Biochemist: The target is the PilH protein: MARIILIEDSPTDRAVFSQWLEKAGHTVVATDNAEEGLELIRSQAPDLVLMDVVLPGMSGFQATRALARDQATKDIPVLLVSTKGMETDKAWGLRQGASDYIVKPPREDDLIARIKQLVR

The starting design is a 70-residue minibinder: DERLRELRRREKRINERINRLDEELRAALDRGDDREAARVSEEKERAFDAMDRLWDEIEAEEERIRRAAA

The predicted pose of the binder on its target:
């Protein structure tokens, strides 16, 4: 049971990921941009952030960096989800402070298992 | 505000360079050209390093603007 903030600009992916997370017993607050997402994270202090990398405006890499540099949010695990699947992309996301990185499209069971590992 | 717009234009150019390097890396991997793939990977890492420094500059400029508006 975790409070999760989902940052995802694709309406289809936002609906699918929200459904999977709610089915697994999590509470989800979703937004379609990183700027609003950062404000929600700071105000709500979620147990995990599920972050799309490719976003309008601020990218998920930049948003992850901002969370990792802020004392109030640096301990919140960030799981990046992205169509960018090369090892250099994963390394870059982890370098910015992400706890894990999943390439789209994820399998439902894989996504839920990785979240369970991060939120304990 | 003019300095922040210049920094954002630089950010766009680095993103475009990363996207081109992504395409080059895929192509090199697809044809099994390991030396070219390693070279392009190193260039991509340099572009990431440049982006990290640029994001520091953007954050500093945004802070200066906020302080001047207060």
């Amino acid at each position: 049971m975790a409070r999760i903030i989902l940052i995802e600009d694709s309406p289809t992916d936002r609906a699918v990921f929200s459904q999977w997370l709610e089915k697994a017993g999590h509470t989800v607050v979703a937004t379609d941009n990183a700027e609003e997402g950062l404000e929600l994270i700071r105000s709500q202090a979620p147990d995990l952030v599920l972050m799309d990398v490719v976003l309008p405006g601020m990218s998920g890499f930049q948003a992850t960096r901002a969370l990792a540099r802020d004392q109030a949010t640096k301990d919140i695990p960030v799981l990046l989800v992205s169509t960018k699947g090369m090892e250099t992309d994963k390394a870059w996301g982890l370098r910015q402070g992400a706890s894990d990185y999943i390439v789209k499209p994820p399998r439902e069971d894989d996504l839920i298992a990785r979240i369970k590992q991060l939120v304990r | 505000d003019e300095r922040l717009r210049e920094l954002r234009r630089r950010e766009k150019r680095i993103n475009e360079r990363i996207n081109r390097l992504d395409e080059e890396l895929r192509a090199a991997l697809d044809r099994g050209d390991d030396r070219e793939a390693a070279r392009v990977s190193e260039e991509k890492e340099r572009a990431f390093d440049a982006m990290d420094r640029l994001w520091d500059e953007i954050e500093a400029e945004e802070e200066r603007i906020r302080r001047a508006a207060a």

Where do they meet?

Structural biologist: The target's site comprises F61, Q62, R65, R69, T88, D89, W92, R95 and Q96 on helices, with S59, K84 and M86 in loops. Both the structures and each change's effect on binding are computed, not measured.

Biochemist: I claim that the binder variant with E45Y, M51V and D52W beats the start. Do you agree?

Structural biologist: I disagree; it is predicted to bind worse, so the start remains the incumbent, our best so far. On binder helix 2, D52 forms a salt bridge with target R65, while E45 and M51 only graze the target. Losing that bridge may hurt, but the variant cannot be placed reliably.

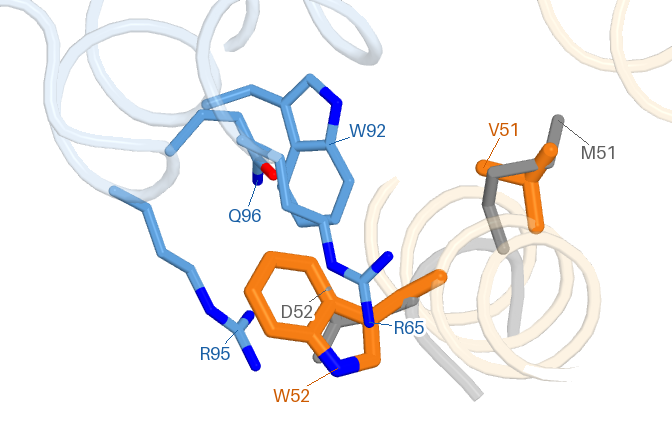
D52W and M51V, with old side chains gray, new ones orange, and target R65, W92, R95 and Q96 blue. Only one of the repeated predictions is pictured each time, with dashes for its possible hydrogen bonds; only those that persist from model to model count as bonds in the text.

Biochemist: Do L25K, K44Y and E45Q make the association less stable?

Structural biologist: Yes, predicted stability falls. In the incumbent, L25 on helix 1 rests against target M86, and K44 on helix 2 hydrogen-bonds to target T88 and pairs with target D89. The new geometry is uncertain, but nonpolar packing and charge pairing probably suffer.

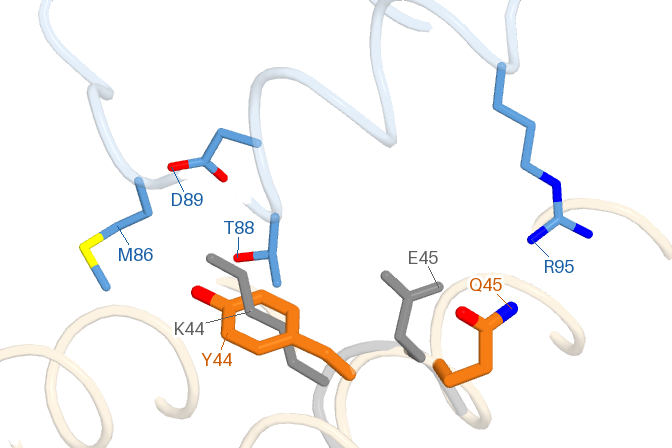
K44Y and E45Q beside target M86, T88, D89 and R95.

Biochemist: Does F48Q help the binder stick?

Structural biologist: Yes, predicted binding improves, making this the incumbent. Phenylalanine on helix 2 lies against target T88 and W92; glutamine keeps the W92 contact and hydrogen-bonds to T88's backbone. Binder I18 now meets target W92 too, and binder D52 gains hydrogen bonds to target W92 and Q96. The slimmer, polar side chain may let its neighbours settle closer.

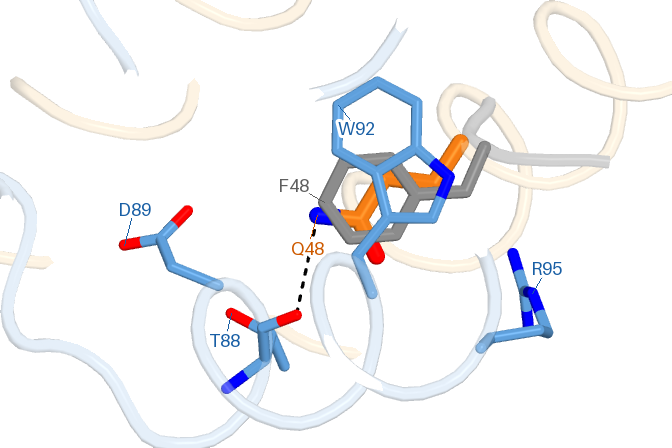
F48Q with target T88, D89, W92 and R95.

Biochemist: Suppose I say D22S betters the incumbent.

Structural biologist: The prediction agrees, and the change is kept. Aspartate on helix 1 pairs with target K84 but also sits near the negative target D89. Serine merely brushes target M86. Relief from repulsion plausibly outweighs the lost salt bridge.

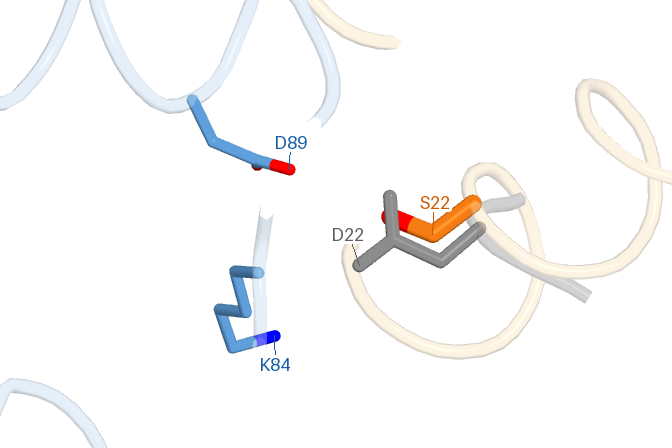
D22S near target K84 and D89.

Biochemist: Does K12R destabilize the complex?

Structural biologist: No, computed stability is about the same, and K12 stays. Neither side chain makes lasting target contact from this helix 1 position, and both are positive.

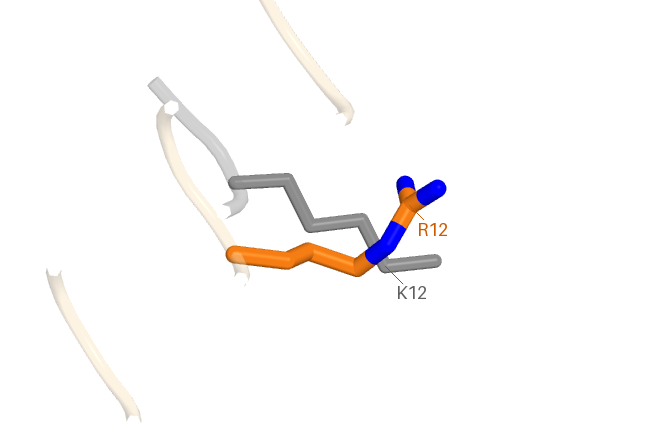
K12R, with no target residue close enough to draw.

Biochemist: Do D52P and D56W improve the grip?

Structural biologist: No, predicted binding is far worse. Binder D52 now bridges target R65 and R95 alongside its hydrogen bonds, while D56, a turn further along, bridges target R65 and R69. No dependable arrangement emerges for the variant. Both charges disappear, and proline may also distort the helix.

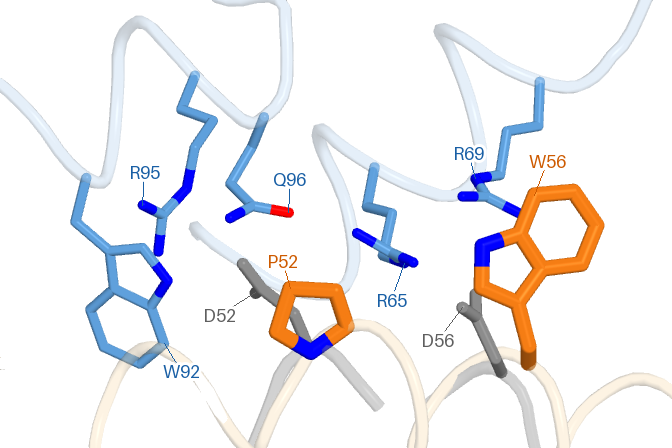
D52P and D56W overlaid on the earlier pose, with target R65, R69, W92, R95 and Q96.

Biochemist: My claim is that R26D with W55H makes a better binder. Agreed?

Structural biologist: No, it is expected to bind far worse. Binder R26, on helix 1, leans on target M86, and W55, on helix 2, nestles among target F61, Q62, R65 and W92. Histidine probably cannot cover that broad patch, though the variant's placement is unclear and R26D may contribute.

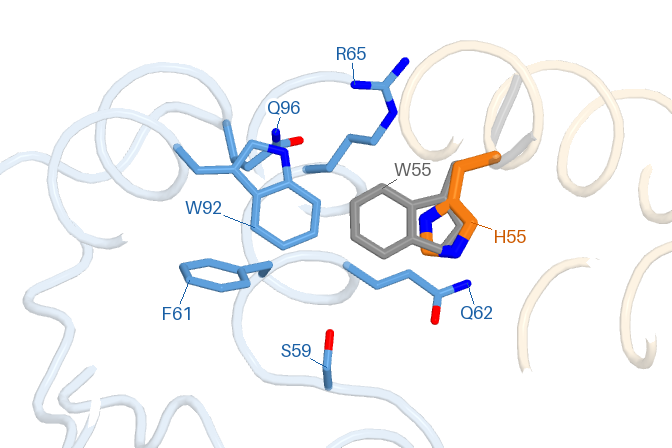
W55H overlaid on the earlier pose, with target F61, Q62, R65 and W92.

Biochemist: Does D52N loosen the association?

Structural biologist: Yes, the modelled association is less stable. Asparagine retains the hydrogen bonds to target W92 and Q96 and still touches target R65, but loses the salt bridges to target R65 and R95. With shape nearly unchanged, this suggests that the charge itself matters.

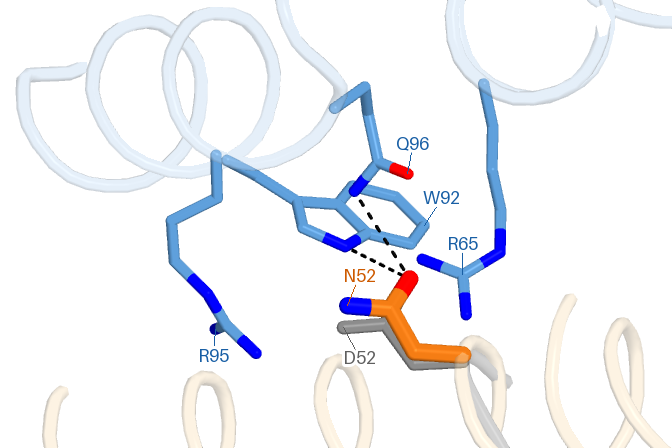
D52N among target R65, W92, R95 and Q96.

Biochemist: Would D56Y make it stick better?

Structural biologist: No, predicted binding drops sharply. The variant has no trustworthy placement, but neutral tyrosine cannot reproduce aspartate's salt bridges to target R65 and R69, and its bulk may fit poorly.

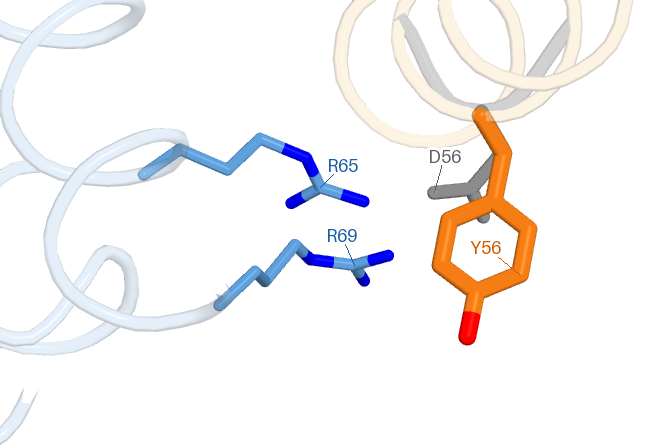
D56Y overlaid on the earlier pose, with target R65 and R69.

Biochemist: Agree or disagree: R26K, D49F and D56E together beat the incumbent.

Structural biologist: Disagree; the prediction is far worse. Binder D49, on helix 2, pairs with target R95, a salt bridge phenylalanine cannot make. The other changes preserve charge but reshape side chains facing target M86, R65 and R69. With the complex unresolved, I cannot divide the blame.

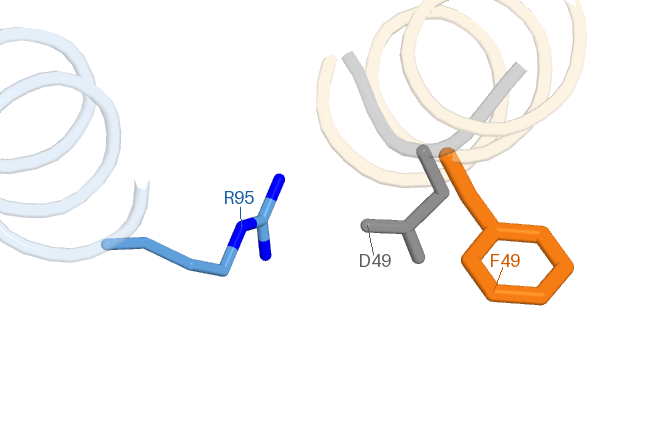
D49F overlaid on the earlier pose, with target R95.

Biochemist: Is the association less stable with E42A, L54V and D56E?

Structural biologist: Yes, much less stable by prediction, and its geometry is uncertain. Binder E42 and L54, on helix 2, have no persistent target contact. Suspicion falls on glutamate's extra length beside target R65 and R69, although that change is not isolated.

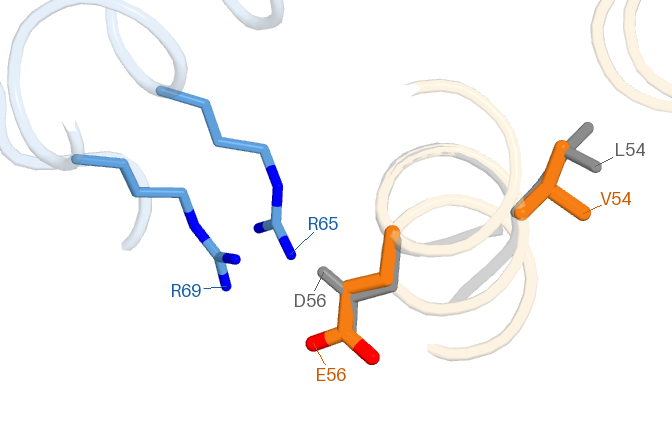
D56E and L54V overlaid on the earlier pose, with target R65 and R69.

Biochemist: Do Q48I and D49E strengthen binding?

Structural biologist: No, computed binding is far weaker. Isoleucine still meets target W92 but loses the hydrogen bond to target T88's backbone. Glutamate, despite its charge, does not maintain the bridge to target R95. Either loss could matter.

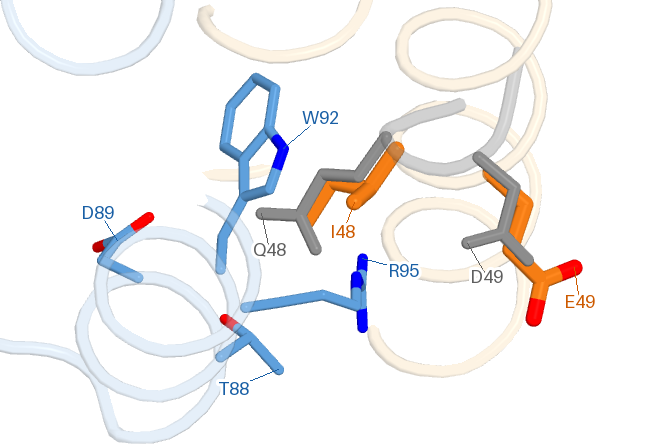
Q48I and D49E with target T88, D89, W92 and R95.

Biochemist: I propose that E59K outperforms the incumbent.

Structural biologist: I disagree; it is predicted to bind far worse. Binder E59, on helix 2, pairs with target R69. The variant cannot be positioned with confidence, but lysine would presumably be repelled by this arginine-rich patch.

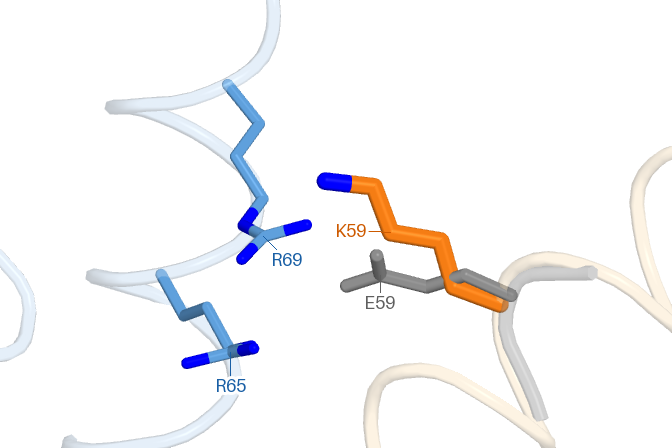
E59K overlaid on the earlier pose, with target R65 and R69.

Biochemist: Do R26L, Q48M and D56E weaken the association?

Structural biologist: Yes, predicted stability falls greatly. Leucine only skims target M86, methionine touches target W92 without glutamine's hydrogen bond, and glutamate bridges target R65 but no longer R69. That fits a preference for aspartate at binder position 56, though all these changes could contribute.

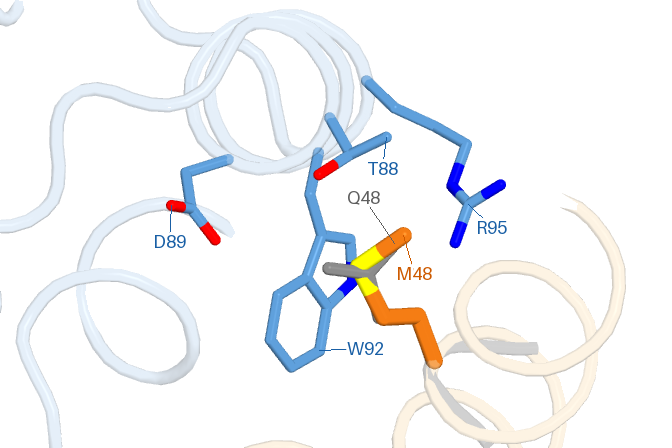
Q48M with target T88, D89, W92 and R95.

Biochemist: Does the reversal Q48F make it hold better?

Structural biologist: No, modelled binding worsens, so glutamine stays. Phenylalanine lies against target T88 and W92, but the backbone hydrogen bond goes, as do binder I18's packing and binder D52's hydrogen bonds, though D52 now rests against target W92. This supports the idea that glutamine helps organize its neighbours.

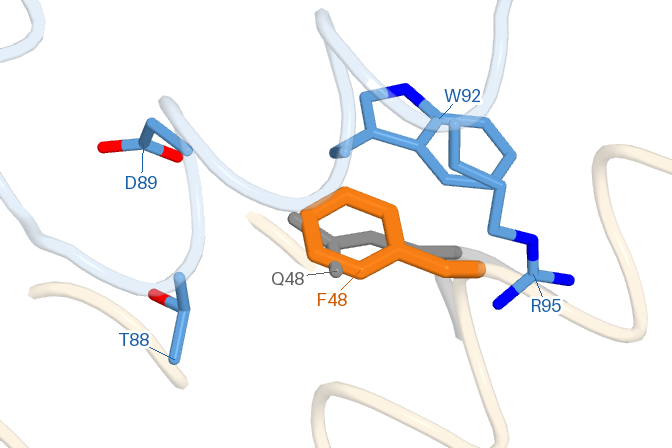
Q48F with target T88, D89, W92 and R95.

Biochemist: Would you agree that L25T with W55S gives a better binder?

Structural biologist: No, the prediction is far worse, with no settled binding arrangement. Both side chains become smaller and polar, probably giving up L25's cover of target M86 and W55's fit against target F61, Q62, R65 and W92.

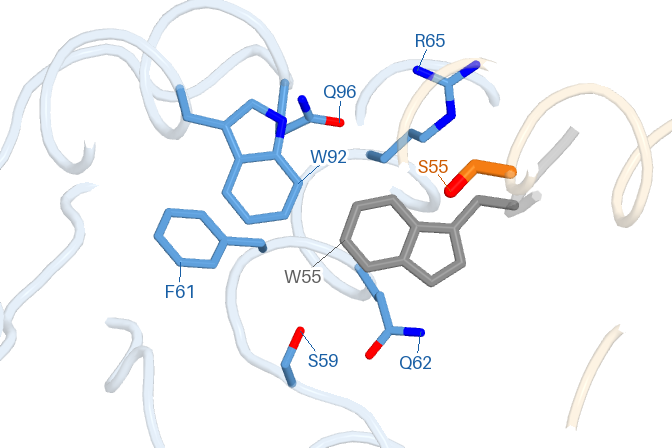
W55S with target F61, Q62, R65 and W92.

Biochemist: Do E16R, L29Q and L54V make the complex less stable?

Structural biologist: No, it is predicted to be more stable, and all three join the incumbent. Binder Q29, on helix 1, gains a glancing contact with target M86, while positions 16 and 54 have no steady partner before or after. The contacts do not explain the gain.

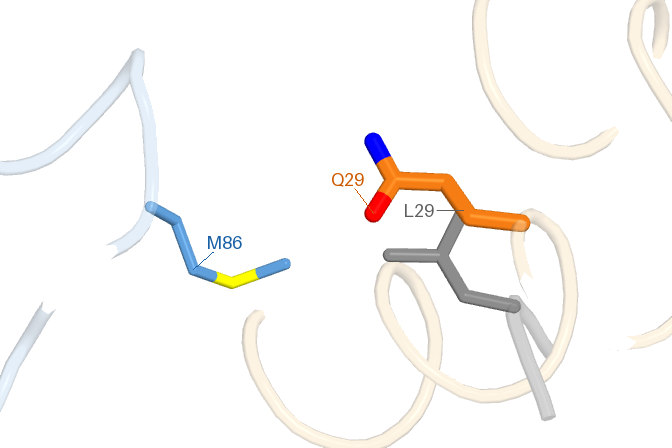
L29Q near target M86.

Biochemist: Do E11D and E45V help it stick?

Structural biologist: Yes, predicted binding improves, and both are carried forward. Binder position 11, on helix 1, just grazes target Q62 either way, as position 45 does target T88. Again, the contacts offer no clear reason.

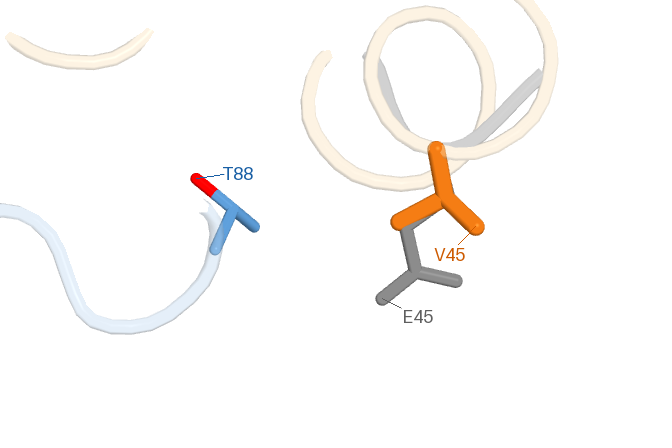
E45V near target T88.

Biochemist: Take the claim that I18F, D52V and D56P improve on the incumbent. Do you agree?

Structural biologist: I disagree; expected binding is far worse. The changes enlarge binder I18, which sits against target W92, and remove aspartates serving target R65, R69 and R95. The resulting structure is uncertain, but lost charge and a proline within the helix are plausible causes.

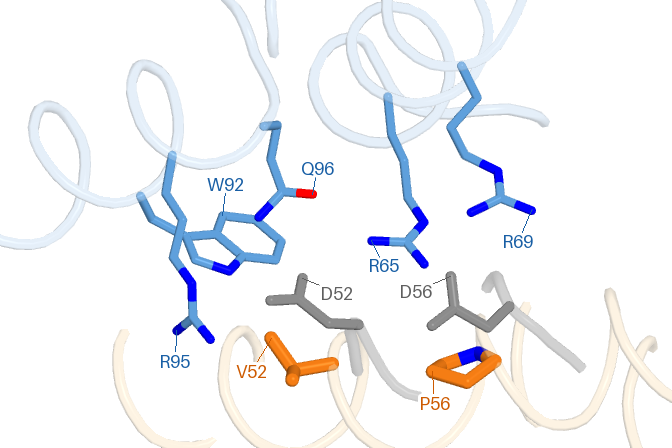
D52V and D56P with target R65, R69, W92, R95 and Q96.

Biochemist: Which design comes out best overall?

Structural biologist: The one carrying E11D, E16R, D22S, L29Q, E45V, F48Q and L54V: DERLRELRRRDKRINRRINRLSEELRAAQDRGDDREAARVSEEKVRAQDAMDRVWDEIEAEEERIRRAAA

It is predicted to bind far better than the start, and its interface is modelled with confidence.

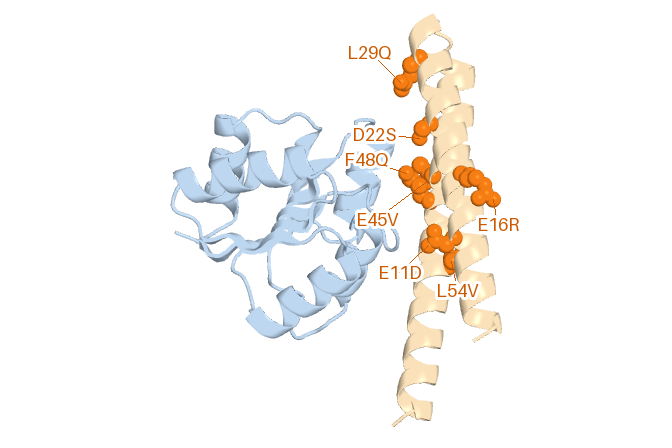
The final complex, with the target pale blue, the binder pale orange, and side chains differing from the start as orange spheres.

Biochemist: So what does PilH want from a binder?

Structural biologist: The predictions favor an acidic stripe along binder helix 2, with D49, D52, D56 and E59 facing target R65, R69 and R95. They favor a large aromatic, W55, against target F61 and W92, and glutamine at binder position 48 to reach target T88's backbone. Around these, binder I18 and M51 pack against target W92, binder L25 covers target M86, binder K44 engages target T88 and D89, and binder N19 hydrogen-bonds to target K84. Small, neutral serine is preferred to aspartate at binder position 22.

They argue against neutralizing or reversing the stripe's charges. Lengthening its aspartates, shrinking W55 and putting proline in helix 2 also look unfavorable, though that evidence comes only from combined changes.